A site built largely from β-strands poses a double chemical problem. Its oily side chains favor being covered, while its polar groups and any exposed backbone need hydrogen-bond partners to replace the water a binder pushes away. Here the site belonged to a single-stranded DNA-binding protein from an unclassified Corynebacterium, and the binder was a nanobody. Every structure and every outcome described below was computed, not measured.

Target sequence: MPMHIMTTLVGHLTETPTLIKTKNSHLCKLRLASSRRVRRSHMHENVIANSDTEWVDTDTLFIDVECWGQLALNAKQSLIKGRPVLVHGYIFTQSWIDKETQQSRSKAVMRAHYIGLELSRYVVGSRKSLAGETTYSSYDELPVPHSSELPEIDIDYSSQEDNVRIGV

Starting nanobody: EVQLQESGGGLVQAGGSLRLSCAASGSISDFLMIGWYRQAPGKQREVVAVILGKTIKNYVDSVKGRFTISRDNAKNTVYLQMNSLKPEDTAVYYCNVAGGGKDASAEWGKGTLVTVSS

Modelled complex:
């Protein structure tokens, strides 16, 4: 029985996704530039973390990502070049014979089971997709929540003294 | 077209350790994925451990905590340290590399046999 290594990658799209209709489904192809960022203090004992804590990239990779079915349709409708994403799935090897050289070729490809917009820099509008939906308006026209102001604050600790417990 | 040669297999009792090596004929520093795979008799080849990019390491659940993948780019060599070996780890082990584009490939080598006796 084949085993899969599940992986989560965070990064941004280097190009707008390509949507392909197959006989029985839809395939969306994405290209992800992924890097892992850590605080400088987590990398080495010699890093001075207290005075100048900053995030640094430790590993950057580029990988092709595929997703299928309704996820493929939703990804094409929701994402464009430059969007930050989180992708969870497994990585496999595609192999083929190069027609010109007759040599075996292979590359690593990620099959995504989950794709999310990474929200550190984007406010997003959304709607629930309809099953089998193939027609869409521009994703630039999807509504965001109607507020030009900061969202309503549910709990405000800014006027509290010391010893406030948050999240417990 | 990088050639790969696996070594370090052998017969070992359950609970023992082995270190596998994979010598590459050229630079491995630019490959997107470097991995170890295994094929038990009558089964399909399965992934065991991979390095993605430079630092991201992932393992199949059955070997987590027991196996460690690593590489030495200066020697163009990939390693698999296998500890706490079990009879179910018995297989032919292969390494392979893959790029992020169409130009990066390697042929599968002959593999190295690991036999774990109970």
């Amino acid at each position: 029985m084949p085993m899969h290594i599940m992986t989560t990658l965070v990064g941004h799209l280097t190009e707008t996704p390509t949507l392909i209709k197959t006989k029985n489904s839809h395939l969306c192809k994405l290209r992800l530039a992924s890097s892992r960022r850590v605080r400088r203090s987590h990398m080495h004992e010699n890093v001075i973390a207290n005075s100048d804590t900053e995030w640094v990239d430790t590993d950057t990779l580029f990988i092709d990502v595929e997703c299928w079915g309704q996820l493929a349709l939703n990804a094409k409708q929701s994402l464009i070049k430059g969007r930050p994403v989180l992708v969870h799935g497994y990585i496999f090897t595609q192999s083929w014979i190069d027609k010109e050289t007759q040599q075996s070729r292979s590359k690593a490809v990620m099959r995504a089971h989950y794709i999310g917009l990474e929200l550190s820099r984007y406010v997003v509008g959304s709607r629930k997709s309809l099953a089998g939906e193939t027609t869409y308006s521009s994703y630039d026209e999807l509504p965001v929540p109607h507020s030009s102001e900061l969202p309503e604050i549910d709990i405000d600790y800014s006027s509290q003294e010391d010893n406030v417990r948050i999240g417990v | 077209e990088v050639q790969l040669q696996e070594s370090g297999g052998g017969l070992v009792q359950a609970g023992g350790s082995l270190r596998l090596s994979c010598a590459a004929s050229g630079s491995i520093s630019d490959f997107l994925m470097i991995g170890w795979y295994r094929q038990a008799p009558g089964k399909q080849r399965e992934v065991v451990a991979v390095i993605l990019g430079k630092t991201i390491k992932n393992y199949v659940d059955s070997v987590k905590g027991r196996f460690t993948i690593s590489r030495d780019n200066a020697k163009n060599t990939v390693y698999l340290q296998m500890n706490s070996l079990k009879p179910e780890d018995t297989a032919v082990y292969y390494c392979n590399v893959a790029g992020g584009g169409k130009d990066a490939s390697a042929e599968w080598g002959k593999g190295t046999l690991v036999t774990v006796s109970s």

Numbering runs sequentially along each chain, without an antibody scheme. Each round made substitutions in the incumbent, the best design so far. The first incumbent, the starting nanobody, could not be placed reliably on the target.

## Round 1: V50I, N58V, G99Y

V50I, N58V and G99Y together were a probable improvement in binding. The nanobody now had a defined pose. In CDR2, I50 lay against target I5 and I91, and V58 against target I5 and T7. In CDR3, the backbone of Y99 hydrogen-bonded to the backbone of target A108.

Exchanging a polar amide for valine plausibly suited this oily surface, although the round could not apportion credit. All three substitutions were carried forward.

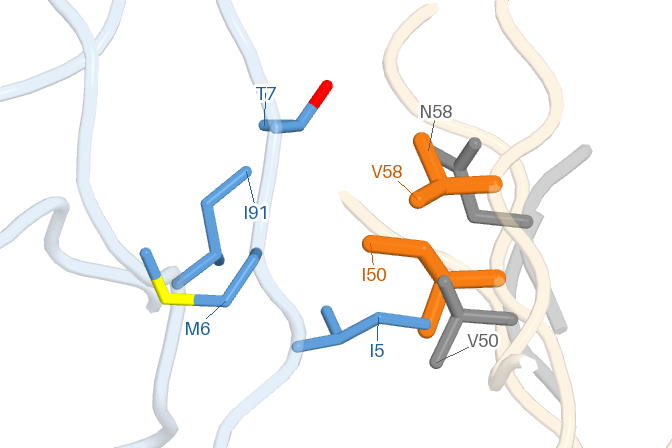
N58V and V50I near target I5, T7 and I91, with old side chains gray, new ones orange and target residues blue. In every panel, a dashed line is a polar contact in that particular model; a bond that most other predictions lack is treated as absent in the text.

## Round 2: L32S, G100R

Modeling suggested that, with L32S and G100R, the binder lost much of its affinity. In the incumbent, CDR1 residue L32 had covered target L61, I63 and A108, while G100 in CDR3 had only brushed target R31, F62, D64 and K107.

The variant had no reliable pose. Serine may have left the hydrophobic patch uncovered, or arginine may have brought bulk and positive charge too near target R31 and K107.

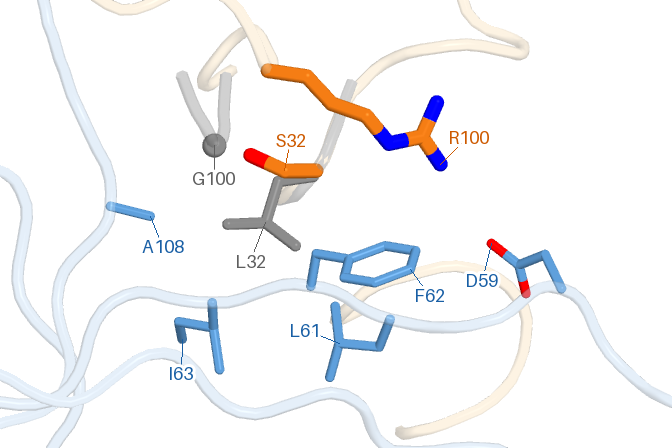
L32S and G100R overlaid on the incumbent's pose, near target L61, F62, I63 and A108.

## Round 3: L52Y, K54D, Y59P

L52Y, K54D and Y59P left the nanobody a far weaker predicted binder. All three lay in CDR2, where L52 had nestled against target L61 and I91, K54 had rested on target D59 and hydrogen-bonded to it through its own backbone, and Y59 had grazed target I5.

No dependable pose remained. Tyrosine could have crowded the site, aspartate could have repelled target D59, and proline could have distorted the binder's backbone.

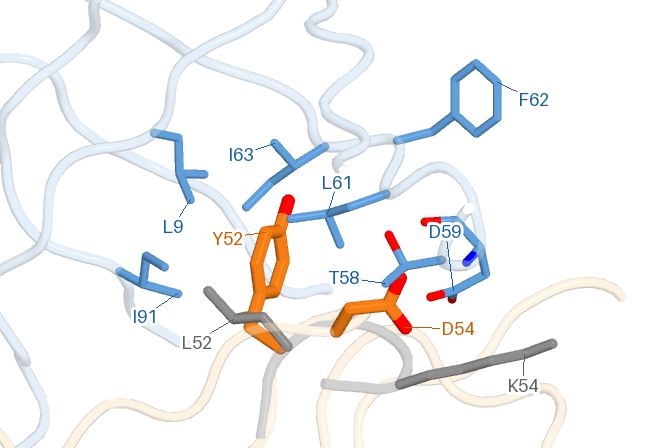
L52Y and K54D overlaid on the incumbent's pose, near target D59, L61 and I91.

## Round 4: L52F, G53Q, Y59S

Against the incumbent, the variant with L52F, G53Q and Y59S was predicted to bind far worse. Its placement became uncertain. Phenylalanine kept binder position 52 hydrophobic but enlarged it, and glutamine added a side chain where G53 had skimmed target D59 and L61. Crowding was a reasonable guess, though the loss of the binder's Y59 ring could also have mattered.

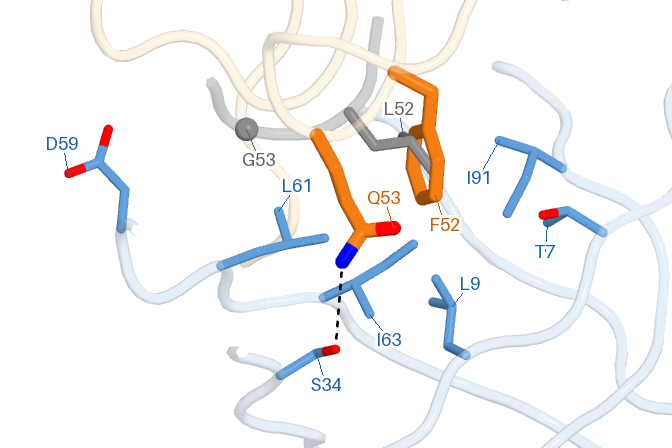
L52F and G53Q near target L9, D59, L61 and I91.

## Round 5: G53R

The computed binding verdict on G53R was a large worsening. This substitution alone erased the defined pose, although G53 had made only faint contact with target D59 and L61. Glycine may have allowed a close approach or a particular loop shape, an inference that also fitted the glutamine variant.

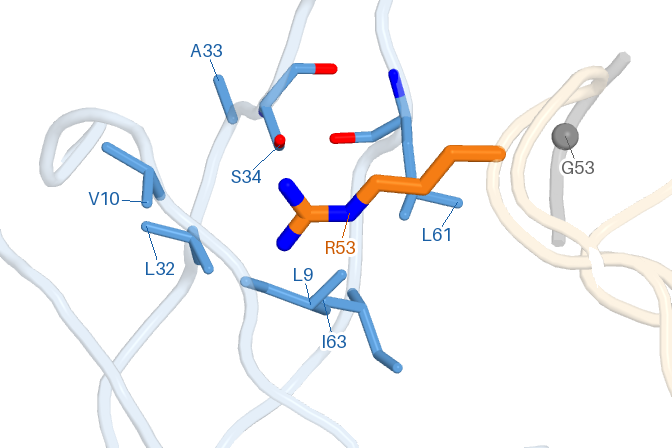
G53R overlaid on the incumbent's pose, near target L9, S34 and L61.

## Round 6: L32V, G100L, E107G

With L32V, G100L and E107G, the nanobody was expected to bind less strongly. It could no longer be positioned with confidence. Valine had less reach than L32 toward target L61, I63 and A108, leucine added bulk at binder position 100, and glycine removed the light touch of E107 on target S104. As in round 2, positions 32 and 100 changed together, so their effects stayed entangled.

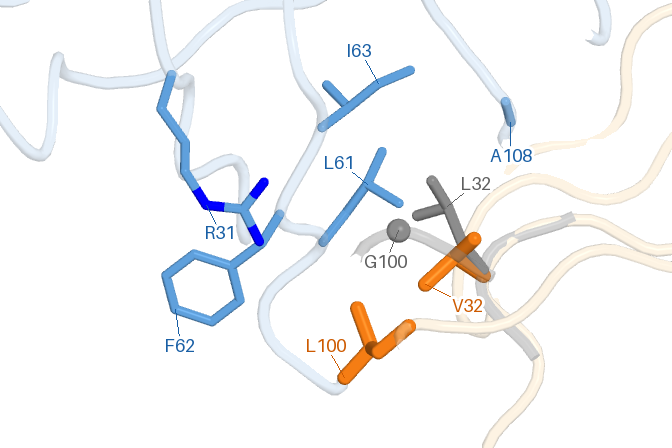
L32V and G100L overlaid on the incumbent's pose, near target R31, L61, I63 and A108.

## Round 7: Y59N

Y59N was a probable impairment of binding, and a large one. Binder Y59 had scarcely met target I5, so the contacts did not explain why the pose dissolved. The ring may have supported the nanobody's own structure, which would fit the proline and serine variants too.

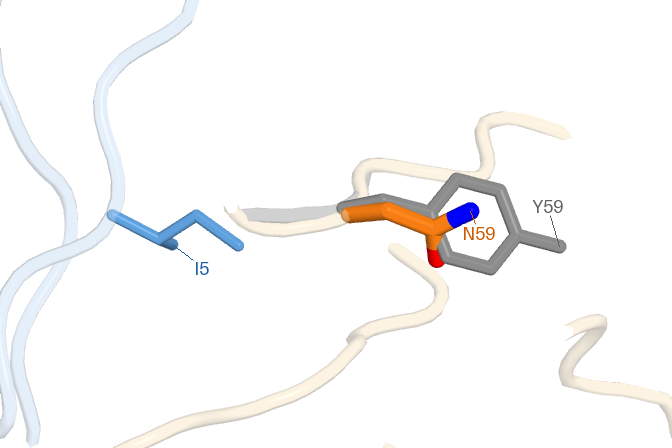
Y59N overlaid on the incumbent's pose, near target I5.

## Round 8: L52W

Modeling suggested that L52W cost the binder much of its affinity. Leucine had fitted against target L61 and I91, whereas tryptophan yielded no trustworthy pose. This single change suggested that hydrophobicity was not enough and that the space suited a smaller aliphatic shape, consistent with the tyrosine and phenylalanine variants.

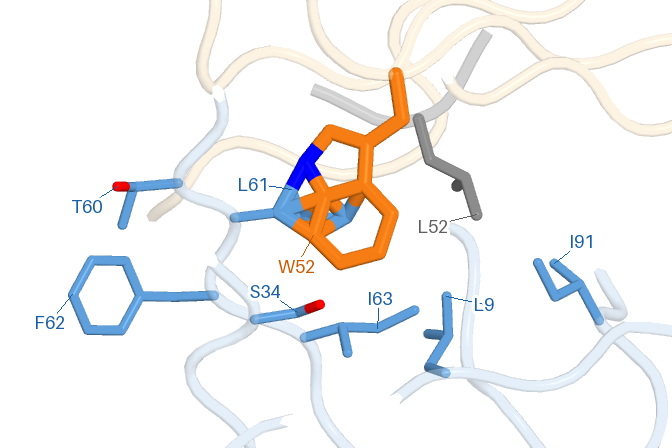
L52W near target L9, L61, I63 and I91.

## Round 9: S105D

S105D made the nanobody a much weaker binder in the predictions. Binder S105, in CDR3, had hydrogen-bonded to the backbone of target S104, and with aspartate the pose was lost. A serine hydroxyl can donate a hydrogen bond but a carboxylate cannot, and the charge may also have been costly to shield from water.

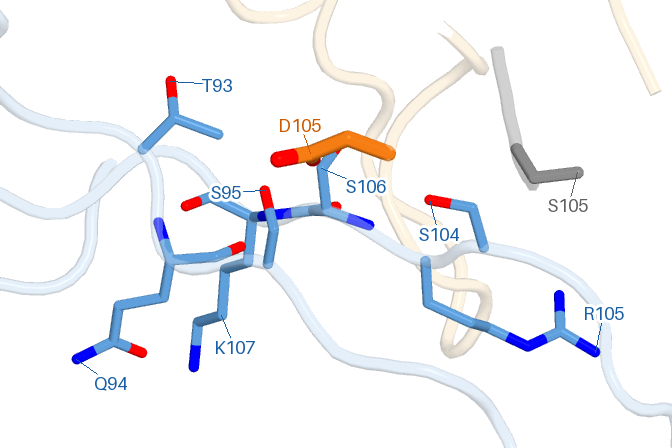
Binder S105D overlaid on the incumbent's pose, near target S104, R105 and S106.

## Round 10: A104S

Compared with the incumbent, A104S was computed to bind far worse. Binder A104 had only lightly touched target S104, R105 and S106, yet adding a hydroxyl left no settled pose. Those contacts offered little explanation.

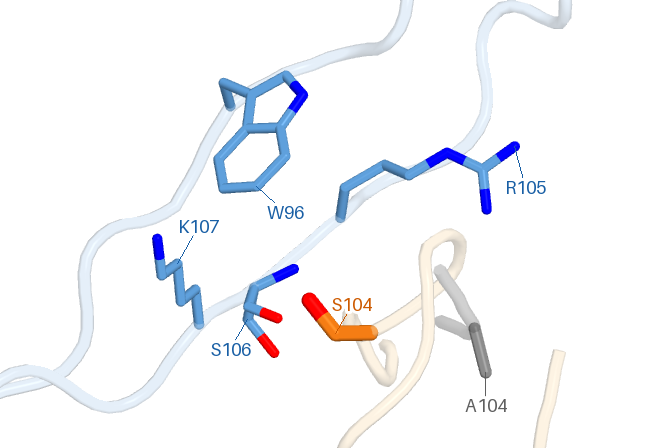
Binder A104S overlaid on the incumbent's pose, near target W96, R105 and S106.

## Round 11: V58L

For V58L, the predicted binding verdict was an improvement. Leucine met the same target residues as valine, I5 and T7, and its longer reach may have fitted them better.

The interface also shifted elsewhere. Binder L52 reached target L9, and binder A104 formed a backbone-to-backbone hydrogen bond with target S106. Meanwhile binder L32 let go of target A108, and binder Y37 and R45 of target M3. L58 joined the incumbent.

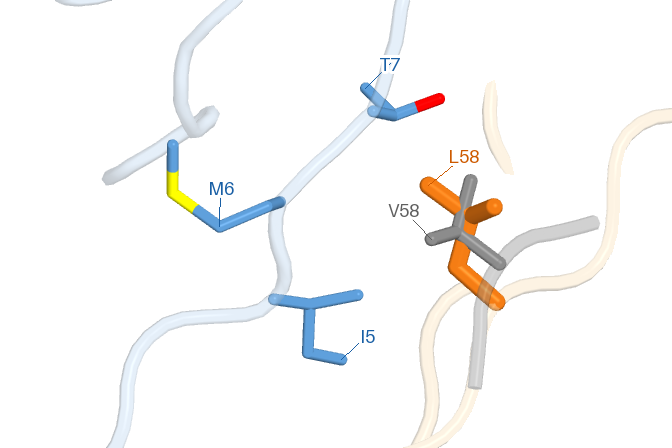
V58L near target I5, M6 and T7.

## Round 12: Y99G

Given Y99G, the nanobody was expected to bind less strongly. It adopted a different pose, in which G99 just brushed target Y122 and the backbone bond to target A108 was gone. Glycine has the backbone groups needed for that bond, so the tyrosine side chain probably helped indirectly, perhaps by holding CDR3 in shape.

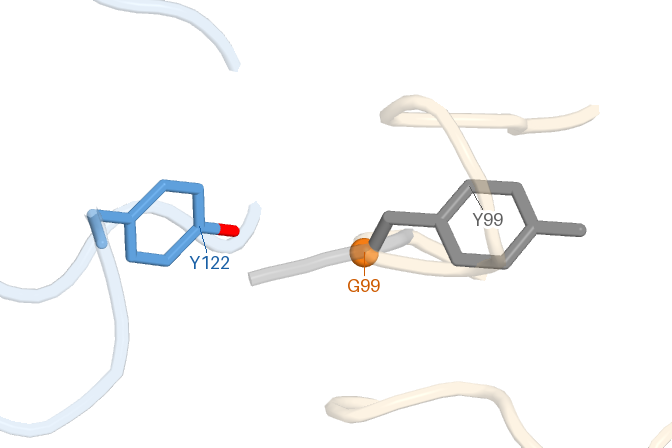
Y99G near target Y122, with the old binder laid onto the new pose.

## Round 13: K57I, Y99G, S105T

K57I, Y99G and S105T together probably impaired binding greatly. The pose again moved, with G99 near target Y122. Binder S105 had been lightly touching target S104 and R105, whereas T105 grazed target I80 and K81. Binder position 57, in CDR2, made no lasting contact before or after. The setback exceeded that of Y99G alone, suggesting that at least one of the other substitutions added harm.

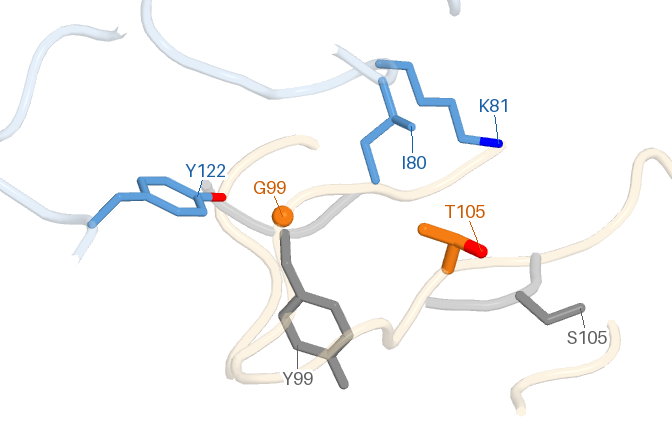
Y99G and S105T near target I80, K81 and Y122, with the old binder laid onto the new pose.

## Round 14: V97T, Y99V, D103E

Modeling suggested a steep loss of affinity with V97T, Y99V and D103E. In the incumbent's CDR3, V97 had skimmed target S106, Y99 had bonded to target A108, and D103 had leaned on target W96 and R105, forming a salt bridge with the arginine.

The variant found no convincing pose. Glutamate preserved the charge but lengthened its tether; the missing tyrosine was another plausible cause.

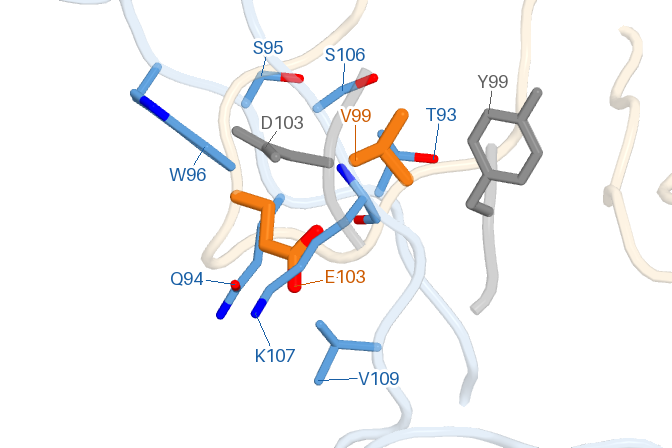
D103E and Y99V overlaid on the incumbent's pose, near target T93, W96 and S106.

## Round 15: M33L, D103G

M33L and D103G left the nanobody a stronger predicted binder. In CDR1, L33 kept methionine's contacts with target I91 and A108 but not T93. G103 gave up the contacts with target W96 and R105, salt bridge included, and took over from binder A104 the backbone bond to target S106.

In addition, binder L32 regained target A108, binder K102 settled on target W96, and binder S105 paired backbones with target S104. Glycine may have let CDR3 lie better along the target strand, though leucine could equally have driven the gain. Both substitutions were kept.

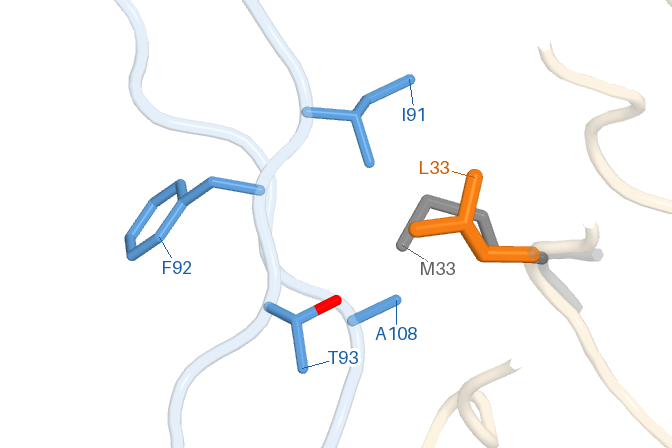
M33L near target I91, T93 and A108.

## Round 16: Y99T, A104E

Relative to the incumbent, Y99T with A104E was predicted to bind far worse. No clear pose survived. Threonine replaced the tyrosine whose backbone had bonded to target A108, and glutamate put a long charged side chain where alanine had brushed target S104, R105 and S106. Both positions had already proved sensitive alone, so either could have been responsible.

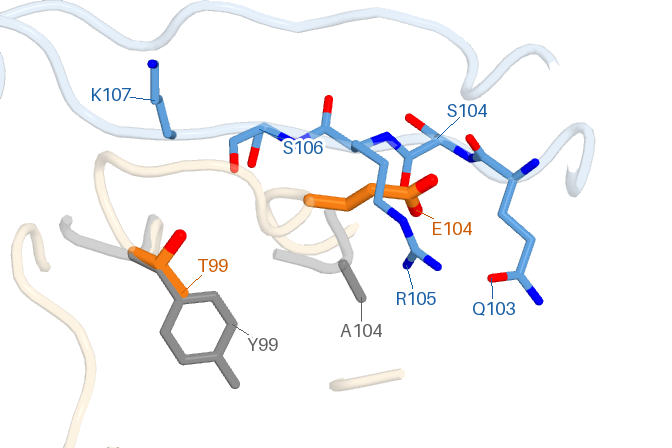
Y99T and A104E overlaid on the incumbent's pose, near target S104, R105 and S106.

## Round 17: L52N, L58P

The modeled verdict on L52N with L58P was much poorer binding. Binder L52 had covered target L9, L61 and I91, and binder L58 target I5 and T7; the variant could not be placed reliably. Asparagine was near leucine's size but polar, and proline could have both shortened the reach and strained CDR2.

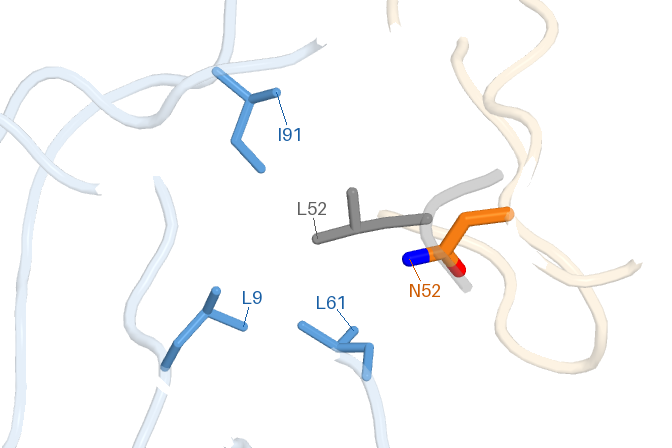
L52N overlaid on the incumbent's pose, near target L9, L61 and I91.

## What the predictions favored

The best design came from round 15. It carried M33L, V50I, N58L, G99Y and D103G, had a confidently modeled interface, and was predicted to bind far better than the start.

Final nanobody: EVQLQESGGGLVQAGGSLRLSCAASGSISDFLLIGWYRQAPGKQREVVAIILGKTIKLYVDSVKGRFTISRDNAKNTVYLQMNSLKPEDTAVYYCNVAYGGKGASAEWGKGTLVTVSS

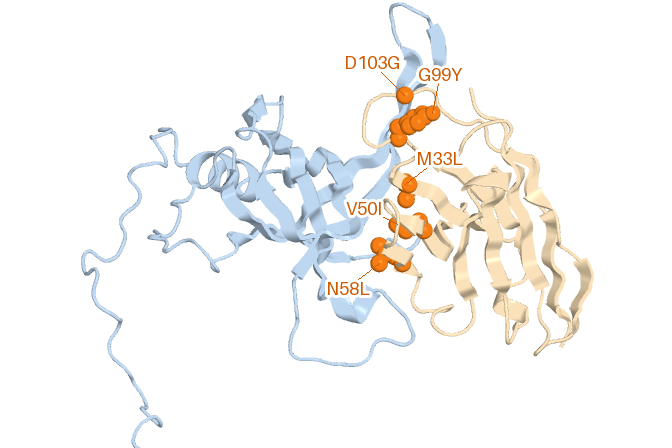
The final complex, with the target pale blue, the binder pale orange and side chains that differ from the start as orange spheres.

The predictions favored aliphatic cover for the target's hydrophobic surface. Binder L32 and L33 shared target L61, I63, I91 and A108, L52 met target L9, L61 and I91, and L58 met target I5 and T7. Framework V47 and V60 extended the cover to target I5 and M3. At its polar margin, binder T55 and the backbone of K54 hydrogen-bonded to target D59.

They also favored a CDR3 that paired backbones with a target strand: binder Y99 with A108, G103 with S106, and S105 with S104. Tyrosine suited position 99, and small residues suited 103 to 105, with a serine hydroxyl at 105. Binder A98 rested on target T93 and A108, and binder K102 on target W96. The salt bridge to target R105 was dispensable.

The clearest things to avoid in the binder were tryptophan at 52, arginine at 53, asparagine at 59, glycine at 99, serine at 104 and aspartate at 105, each of which lowered predicted binding alone. Combined changes also cautioned against other aromatic or polar residues at 52, and against shrinking L32 while enlarging G100. Even residues with faint contacts, such as binder G53, Y59 and A104, were best left as they were.